# Side-chain replacements in a minibinder for a winged helix domain

The target is a winged helix DNA-binding domain-containing protein from Sphingomonadaceae.

Target sequence: MPHRSFARMESCRKLVTMRKTLGDALGYRHCASPIWDMLLELYVAEREKRIVYLWSLCSFANVPFSTACRKVTEMEEIGLVRRNLEHRDRRGVEVTLTDNGEALIASVLDRFAEI

Starting binder sequence: MSIAAKLLAELKEAGDVDELMKELVDTYSYANSDNPDPETIEKMMDRIFDKFAEYDGISLLVSEFFMFFASKGDSPEVTEEELEEFKEYLENQ

Predicted starting complex, target first:
Amino acid sequence: MPHRSFARMESCRKLVTMRKTLGDALGYRHCASPIWDMLLELYVAEREKRIVYLWSLCSFANVPFSTACRKVTEMEEIGLVRRNLEHRDRRGVEVTLTDNGEALIASVLDRFAEI
Amino acid sequence: MSIAAKLLAELKEAGDVDELMKELVDTYSYANSDNPDPETIEKMMDRIFDKFAEYDGISLLVSEFFMFFASKGDSPEVTEEELEEFKEYLENQ
């Protein structure tokens, strides 16, 4: 039997695939969910040990770039993500899930796996 | 004084502000155009970071730029007046 962390990742990857399938079929502007999509990407990236830079996260959010940036601010304000402003990474500003953001996504993935 | 404000002062001393602002405006305008290619945005960003690598923490100033203009809406245009507002914003941090 897979461990809970493996089940969460399996569910996350299915949700990411489902979002792409829906966006390709309807057009992303008709099913936009940038906060959810960005949270899923951050969850996957952490487990794959990938750094996610702010502009990469926003560039691939399937909404206007400015809209994506404002959603990152929104997520920061409610404590789901943070920008790493102390580390002077030459290639950009990293965005990561907070403990609260991780817990929120993990709980949603656990519930989704039960359906 | 924020890291971004200190960098703006360093850029002014070196005479590099206009060049950086042009690169940032060009990138921001492309990113908010009708059908931007995310990989092209990443290449434009890489070029900025390589060109201004001598400025420690340049990524923080760049982040402030994008977040500042994003807060104003989705317009791909940056006016000279708005650019001066951004510089004043950095100086007052």
């Amino acid at each position: 039997m897979p461990h809970r962390s493996f089940a969460r990742m399996e569910s996350c990857r299915k949700l990411v695939t489902m979002r792409k399938t829906l966006g390709d079929a309807l057009g992303y502007r008709h099913c936009a969910s940038p906060i959810w999509d960005m949270l899923l990407e951050l969850y996957v990236a952490e487990r794959e040990k990938r750094i996610v830079y702010l502009w990469s996260l926003c560039s691939f959010a399937n909404v206007p770039f400015s809209t994506a940036c404002r959603k990152v601010t929104e997520m920061e304000e409610i404590g789901l993500v943070r920008r790493n402003l102390e580390h002077r990474d030459r290639r950009g500003v990293e965005v990561t899930l907070t403990d609260n953001g991780e817990a929120l996504i993990a709980s949603v993935l656990d519930r989704f796996a039960e359906i | 004084m924020s890291i971004a404000a200190k960098l703006l002062a360093e850029l002014k001393e070196a005479g590099d502000v206009d060049e950086l602002m042009k690169e940032l405006v060009d990138t921001y305008s492309y990113a908010n155009s009708d059908n931007p290619d995310p990989e092209t945005i990443e290449k434009m960003m890489d070029r900025i970071f390589d060109k201004f690598a001598e400025y420690d923490g340049i990524s923080l100033l760049v982040s402030e730029f994008f977040m500042f203009f994003a807060s104003k809406g989705d317009s791909p245009e940056v006016t000279e007046e708005e650019l001066e507002e951004f510089k004043e914003y950095l100086e007052n941090q």

Every structure and binding effect described here is computed, not measured.

## Step 1: S63G

Binder S63, in helix 4, hydrogen-bonds to target R83 and rests against V93. The variant's predicted grip neither tightens nor loosens appreciably. Glycine makes no steady contact, so the serine's interactions seem to be worth little. S63 stays.

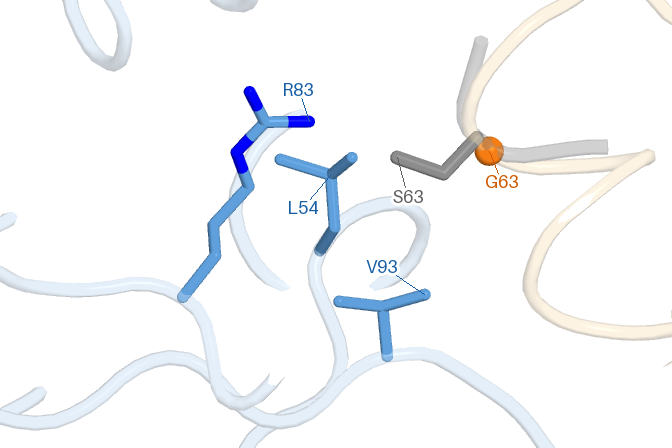
S63G beside target L54, R83 and V93, with the old side chain gray, the new one orange and target residues blue. Dashes in these pictures mark polar contacts in a single prediction; the text goes by what most predictions agree on, which may be fewer bonds.

## Step 2: N32T

Binder N32, in helix 2, hydrogen-bonds to target S66, including its backbone. When N32T is applied, binding should persist about unchanged. The shorter threonine only grazes target F65 and S66, but binder D74 picks up a hydrogen bond to S66, which may compensate. N32 stays.

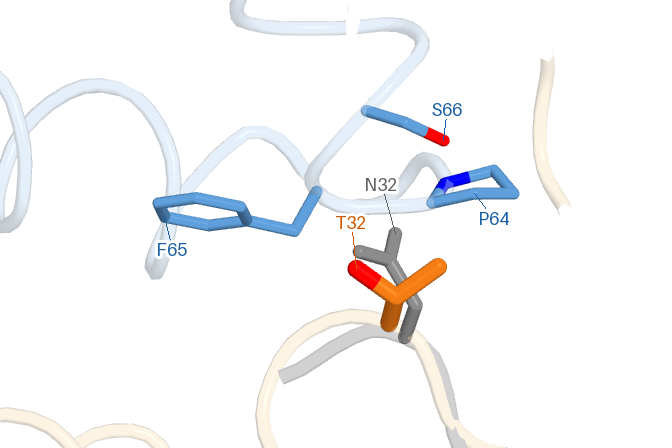
N32T beside target P64, F65 and S66.

## Step 3: D74Y

Binder D74, in the loop after helix 4, hydrogen-bonds to target T67 and forms a salt bridge with R70. With D74Y, the running best remains by far the better predicted binder. Tyrosine finds no steady partner, and neighboring binder G73 loses its backbone hydrogen bonds to target S66 and R70. The small carboxylate probably anchors this loop, and it is retained.

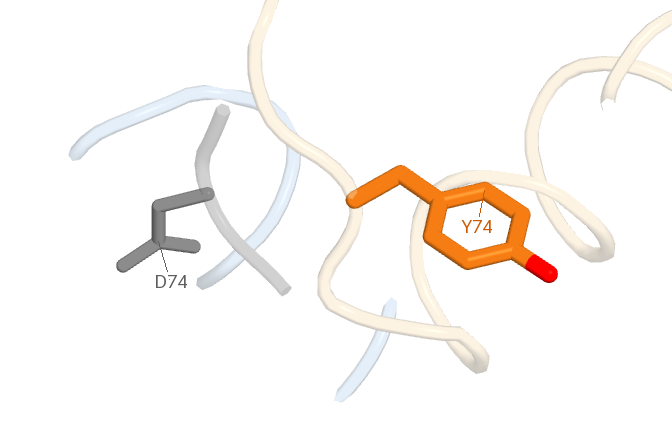
D74Y, with the old binder laid onto the new pose and no target residue close enough to draw.

## Step 4: A70K

Binder A70, in helix 4, sits against target S66 and C69, with a backbone hydrogen bond to R70. The binder is altered by A70K, and its modelled grip loosens sharply. Lysine reaches target C69, R70 and T73, yet binder F49, L60 and G73 all lose contacts. A long cation beside an arginine probably crowds the site and shifts the helix. Alanine stays.

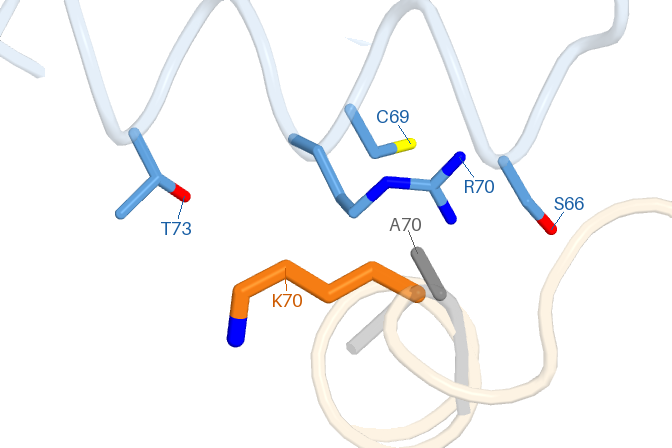
A70K among target S66, C69, R70 and T73.

## Step 5: S71L

Binder S71, in helix 4, only brushes target R70. When S71L is introduced into the running best, predicted binding holds steady. Leucine is just as marginal, suggesting that this position offers little surface to bury. It is not kept.

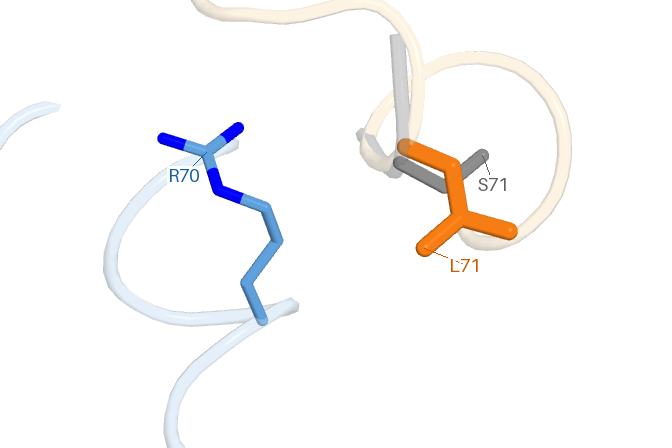
S71L near target R70.

## Step 6: L60E+M67L

In binder helix 4, L60 leans on target L85, and M67 on L54 and C69. The variant's predicted grip tightens, and it becomes the running best. L67 keeps the methionine's partners and adds target R83, while E60 only skims L85 and V93. Leucine may fill this largely nonpolar patch more snugly, and glutamate may suit the arginine-rich surface nearby, but their contributions cannot be separated.

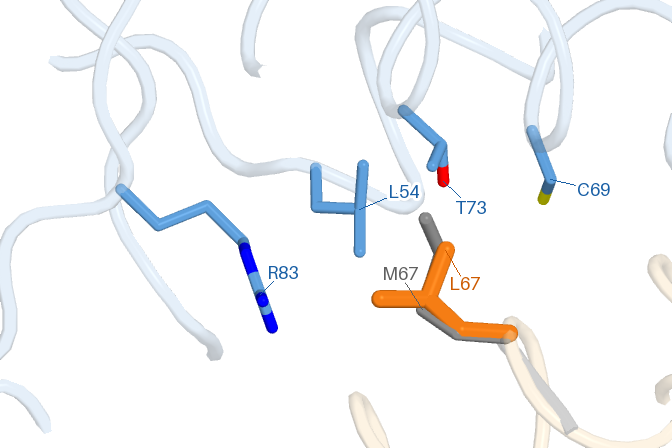
M67L among target L54, C69, T73 and R83.

## Step 7: S59D+S63P

Binder S59, in helix 4, hydrogen-bonds to the backbone of target D89 and G92, while S63 still engages R83 and V93. When this pair is applied, binding should weaken greatly. D59 loses the backbone bonds, and P63 keeps only V93. Aspartate cannot donate a hydrogen bond as serine does, and proline tends to distort a helix, so either could be responsible. Neither is kept.

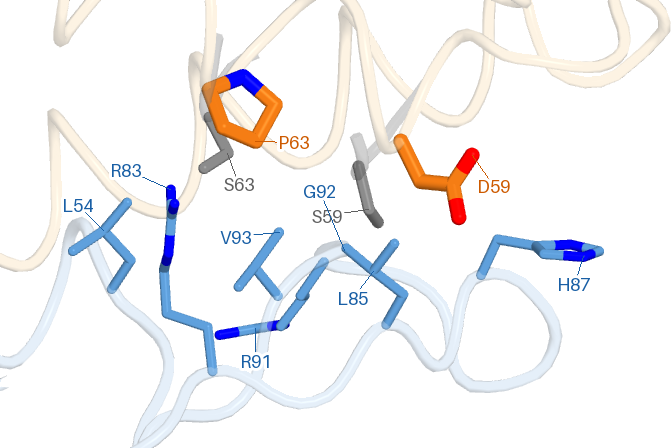
S59D+S63P near target R83, L85, G92 and V93.

## Step 8: A70V

Binder A70 still lies against target S66 and C69. With A70V, the running best is predicted to remain much the stronger binder. Valine adds packing against target R70, but binder Y28 and N32 lose contacts with F65. Valine is uncharged, so this result and the lysine's together point to bulk as the trouble. A70 stays.

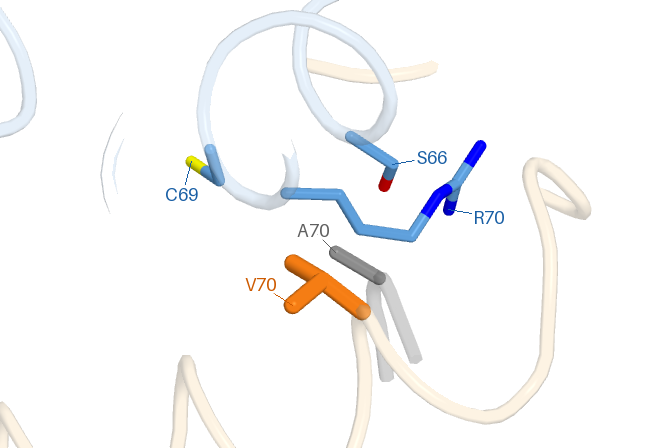
A70V against target S66, C69 and R70.

## Step 9: A70G

This replacement removes the binder methyl group that touches target S66 and C69. The modelled grip is thereby tightened, and the variant becomes the running best. G70 keeps only the backbone hydrogen bond to target R70, while binder L67 now reaches V72. Glycine usually costs helix stability, but here it probably lets helix 4 settle closer, consistent with the penalties for valine and lysine.

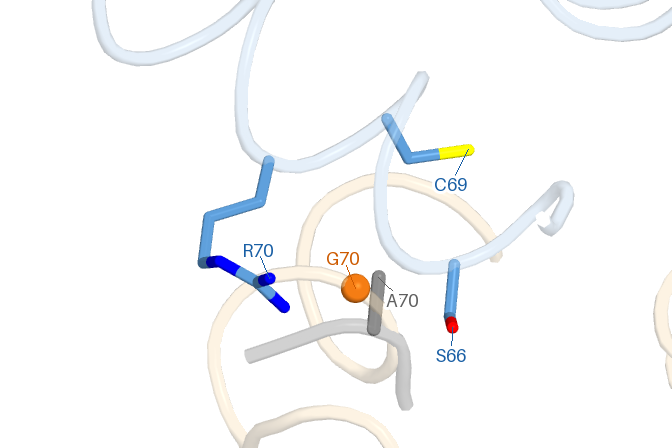
A70G against target S66, C69 and R70.

## Step 10: N32R+D46E

Binder N32 now touches target F65 and hydrogen-bonds along F65 and S66, while D46, in helix 3, forms a salt bridge with R91. When the pair is introduced, predicted binding declines steeply. The variant cannot be placed reliably on the target, so its contacts offer no explanation. Both side chains grow longer, and either might overshoot its partner. Neither is kept.

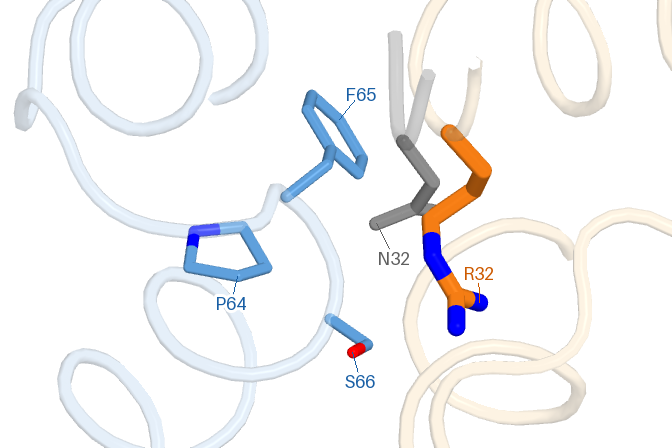
N32R near target P64, F65 and S66.

## Step 11: D56W+E60M

Binder D56, in the loop before helix 4, and E60 now both form salt bridges with target R88. The variant's predicted grip loosens markedly. W56 lies against R88 and M60 against target L85, while binder I3 loses touch with R88. Nonpolar packing seems a poor substitute for charge pairing here, though the individual costs are unknown. Both acids stay.

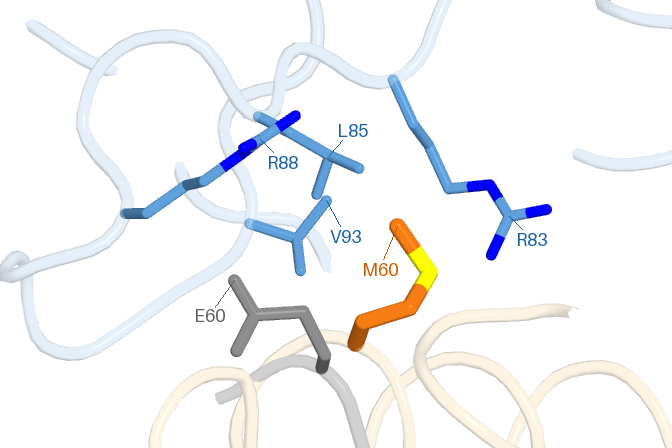
E60M near target R83, L85, R88 and V93.

## Step 12: S59D

Binder S59 nestles against target G92 and hydrogen-bonds to the backbone of D89, R90 and G92. When S59D is applied alone, binding should weaken. Aspartate touches G92 and V93 but loses the backbone bonds, and binder D56 loses its salt bridge to R88. Despite its arginines, this target loop apparently needs a small hydroxyl here more than another acid. Serine stays.

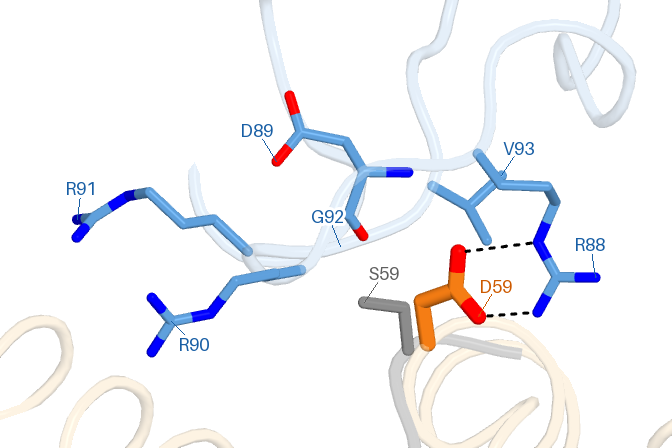
S59D beside the target loop from R88 to V93.

## Step 13: P38T+G57P

Binder P38, in helix 3, rests on target F60, and G57, just before helix 4, grazes R88. With this pair, the running best stays far ahead in predicted binding. T38 gives up F60 and P57 only brushes target H87, while binder D56 switches from R88 to R90. Lost ring packing or a stiffened binder loop could each explain the drop. Both replacements are dropped.

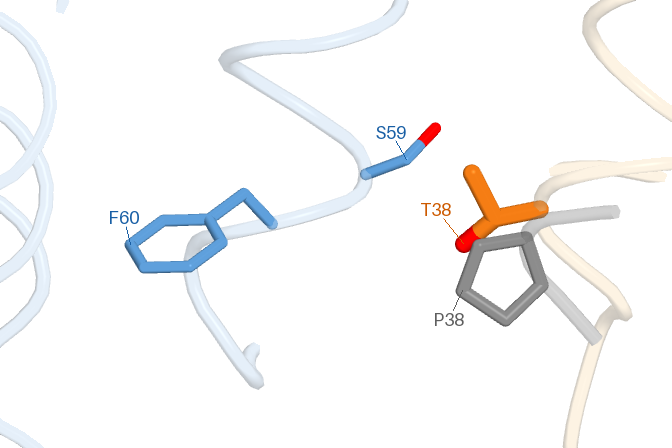
P38T near target S59 and F60.

## Step 14: A31V+D46W

Binder A31, in helix 2, contacts target F65, and D46 pairs with R91. The binder is altered at both sites, and its modelled grip is greatly loosened. No dependable pose emerges, leaving the cause open: valine may crowd F65, while tryptophan adds bulk and removes a charge. The running best stands.

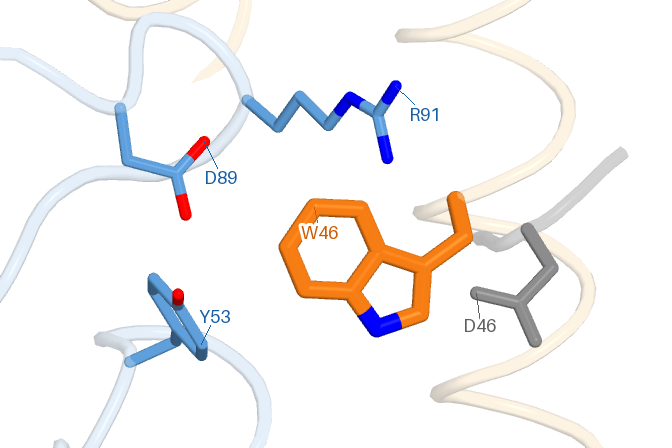
D46W near target Y53, D89 and R91.

## Step 15: I3E+D74Q

Binder I3, in helix 1, lies against target R88, and D74 still holds T67 and R70. When the pair is introduced, predicted binding declines. Neither new side chain finds a steady partner, and binder E60 loses its salt bridge to R88. The result fits a need for charge at binder position 74, as tyrosine suggested, but I3E may contribute. Neither is kept.

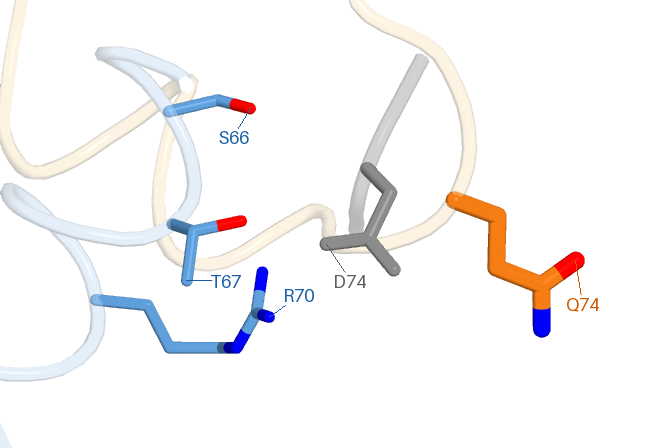
D74Q near target S66, T67 and R70.

## Step 16: N32L+F49W

Binder N32 hydrogen-bonds along target F65 and S66, and F49, in helix 3, packs against W55 and R91. The variant's predicted grip loosens drastically, and its placement is too uncertain to yield contacts. Leucine has no side-chain hydrogen-bonding groups and tryptophan may be too large, but neither is tested alone. The pair is discarded.

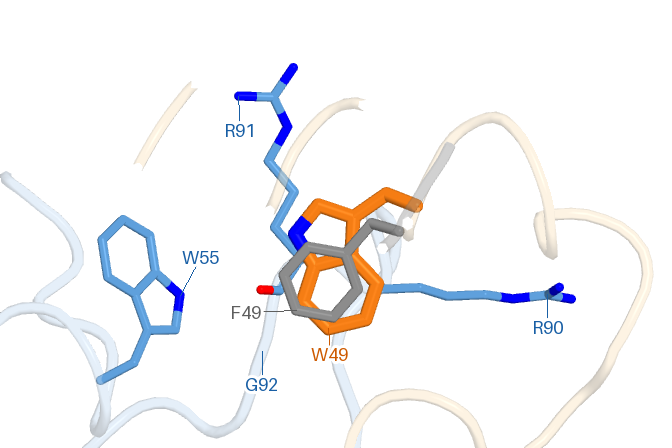
F49W near target W55, R90, R91 and G92.

## What the target wants

The best design carries L60E+M67L+A70G. It is predicted to bind far better than the start, with a confidently modelled interface.

Final binder sequence: MSIAAKLLAELKEAGDVDELMKELVDTYSYANSDNPDPETIEKMMDRIFDKFAEYDGISELVSEFFLFFGSKGDSPEVTEEELEEFKEYLENQ

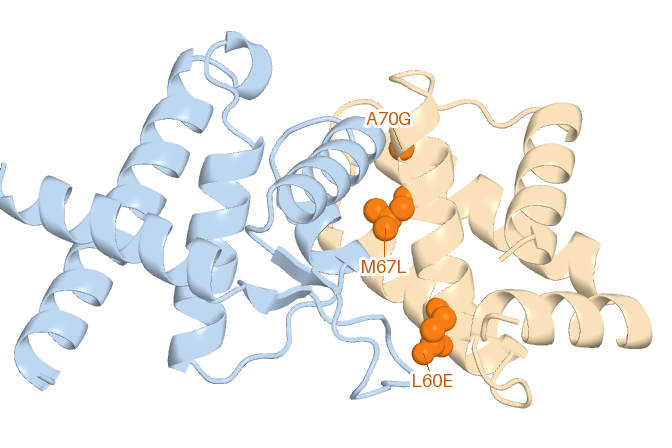
The final complex, with the target pale blue, the binder pale orange and side chains that differ from the start as orange spheres.

The predictions favor a close approach of binder helix 4 to the target, with glycine at position 70. Leucine at binder position 67, adopted together with E60, fits against target L54, C69, V72 and R83. Nonpolar binder residues also cover the target's aromatics: E42 lends its side chain to M45, F49 and F66 around W55, while Y28, A31 and F66 meet F65, and P38 meets F60. These aromatic contacts are not tested by single replacements.

Around that core, the modelled interface pairs binder acids with target arginines: D46 with R91, D56 and E60 with R88, E64 with R83, and D74 with R70. Where the target presents backbone, small hydrogen-bond donors are favored, most clearly serine at binder position 59. Binder position 32 tolerates asparagine or threonine, and positions 63 and 71 seem indifferent to the single replacements tried.

The predictions argue against bulk at binder position 70, aspartate at 59, and giving up the acid at 74. They also disfavor the combinations that put proline in or just before helix 4, or tryptophan in place of D46, F49 or D56, although those penalties cannot be assigned to one replacement.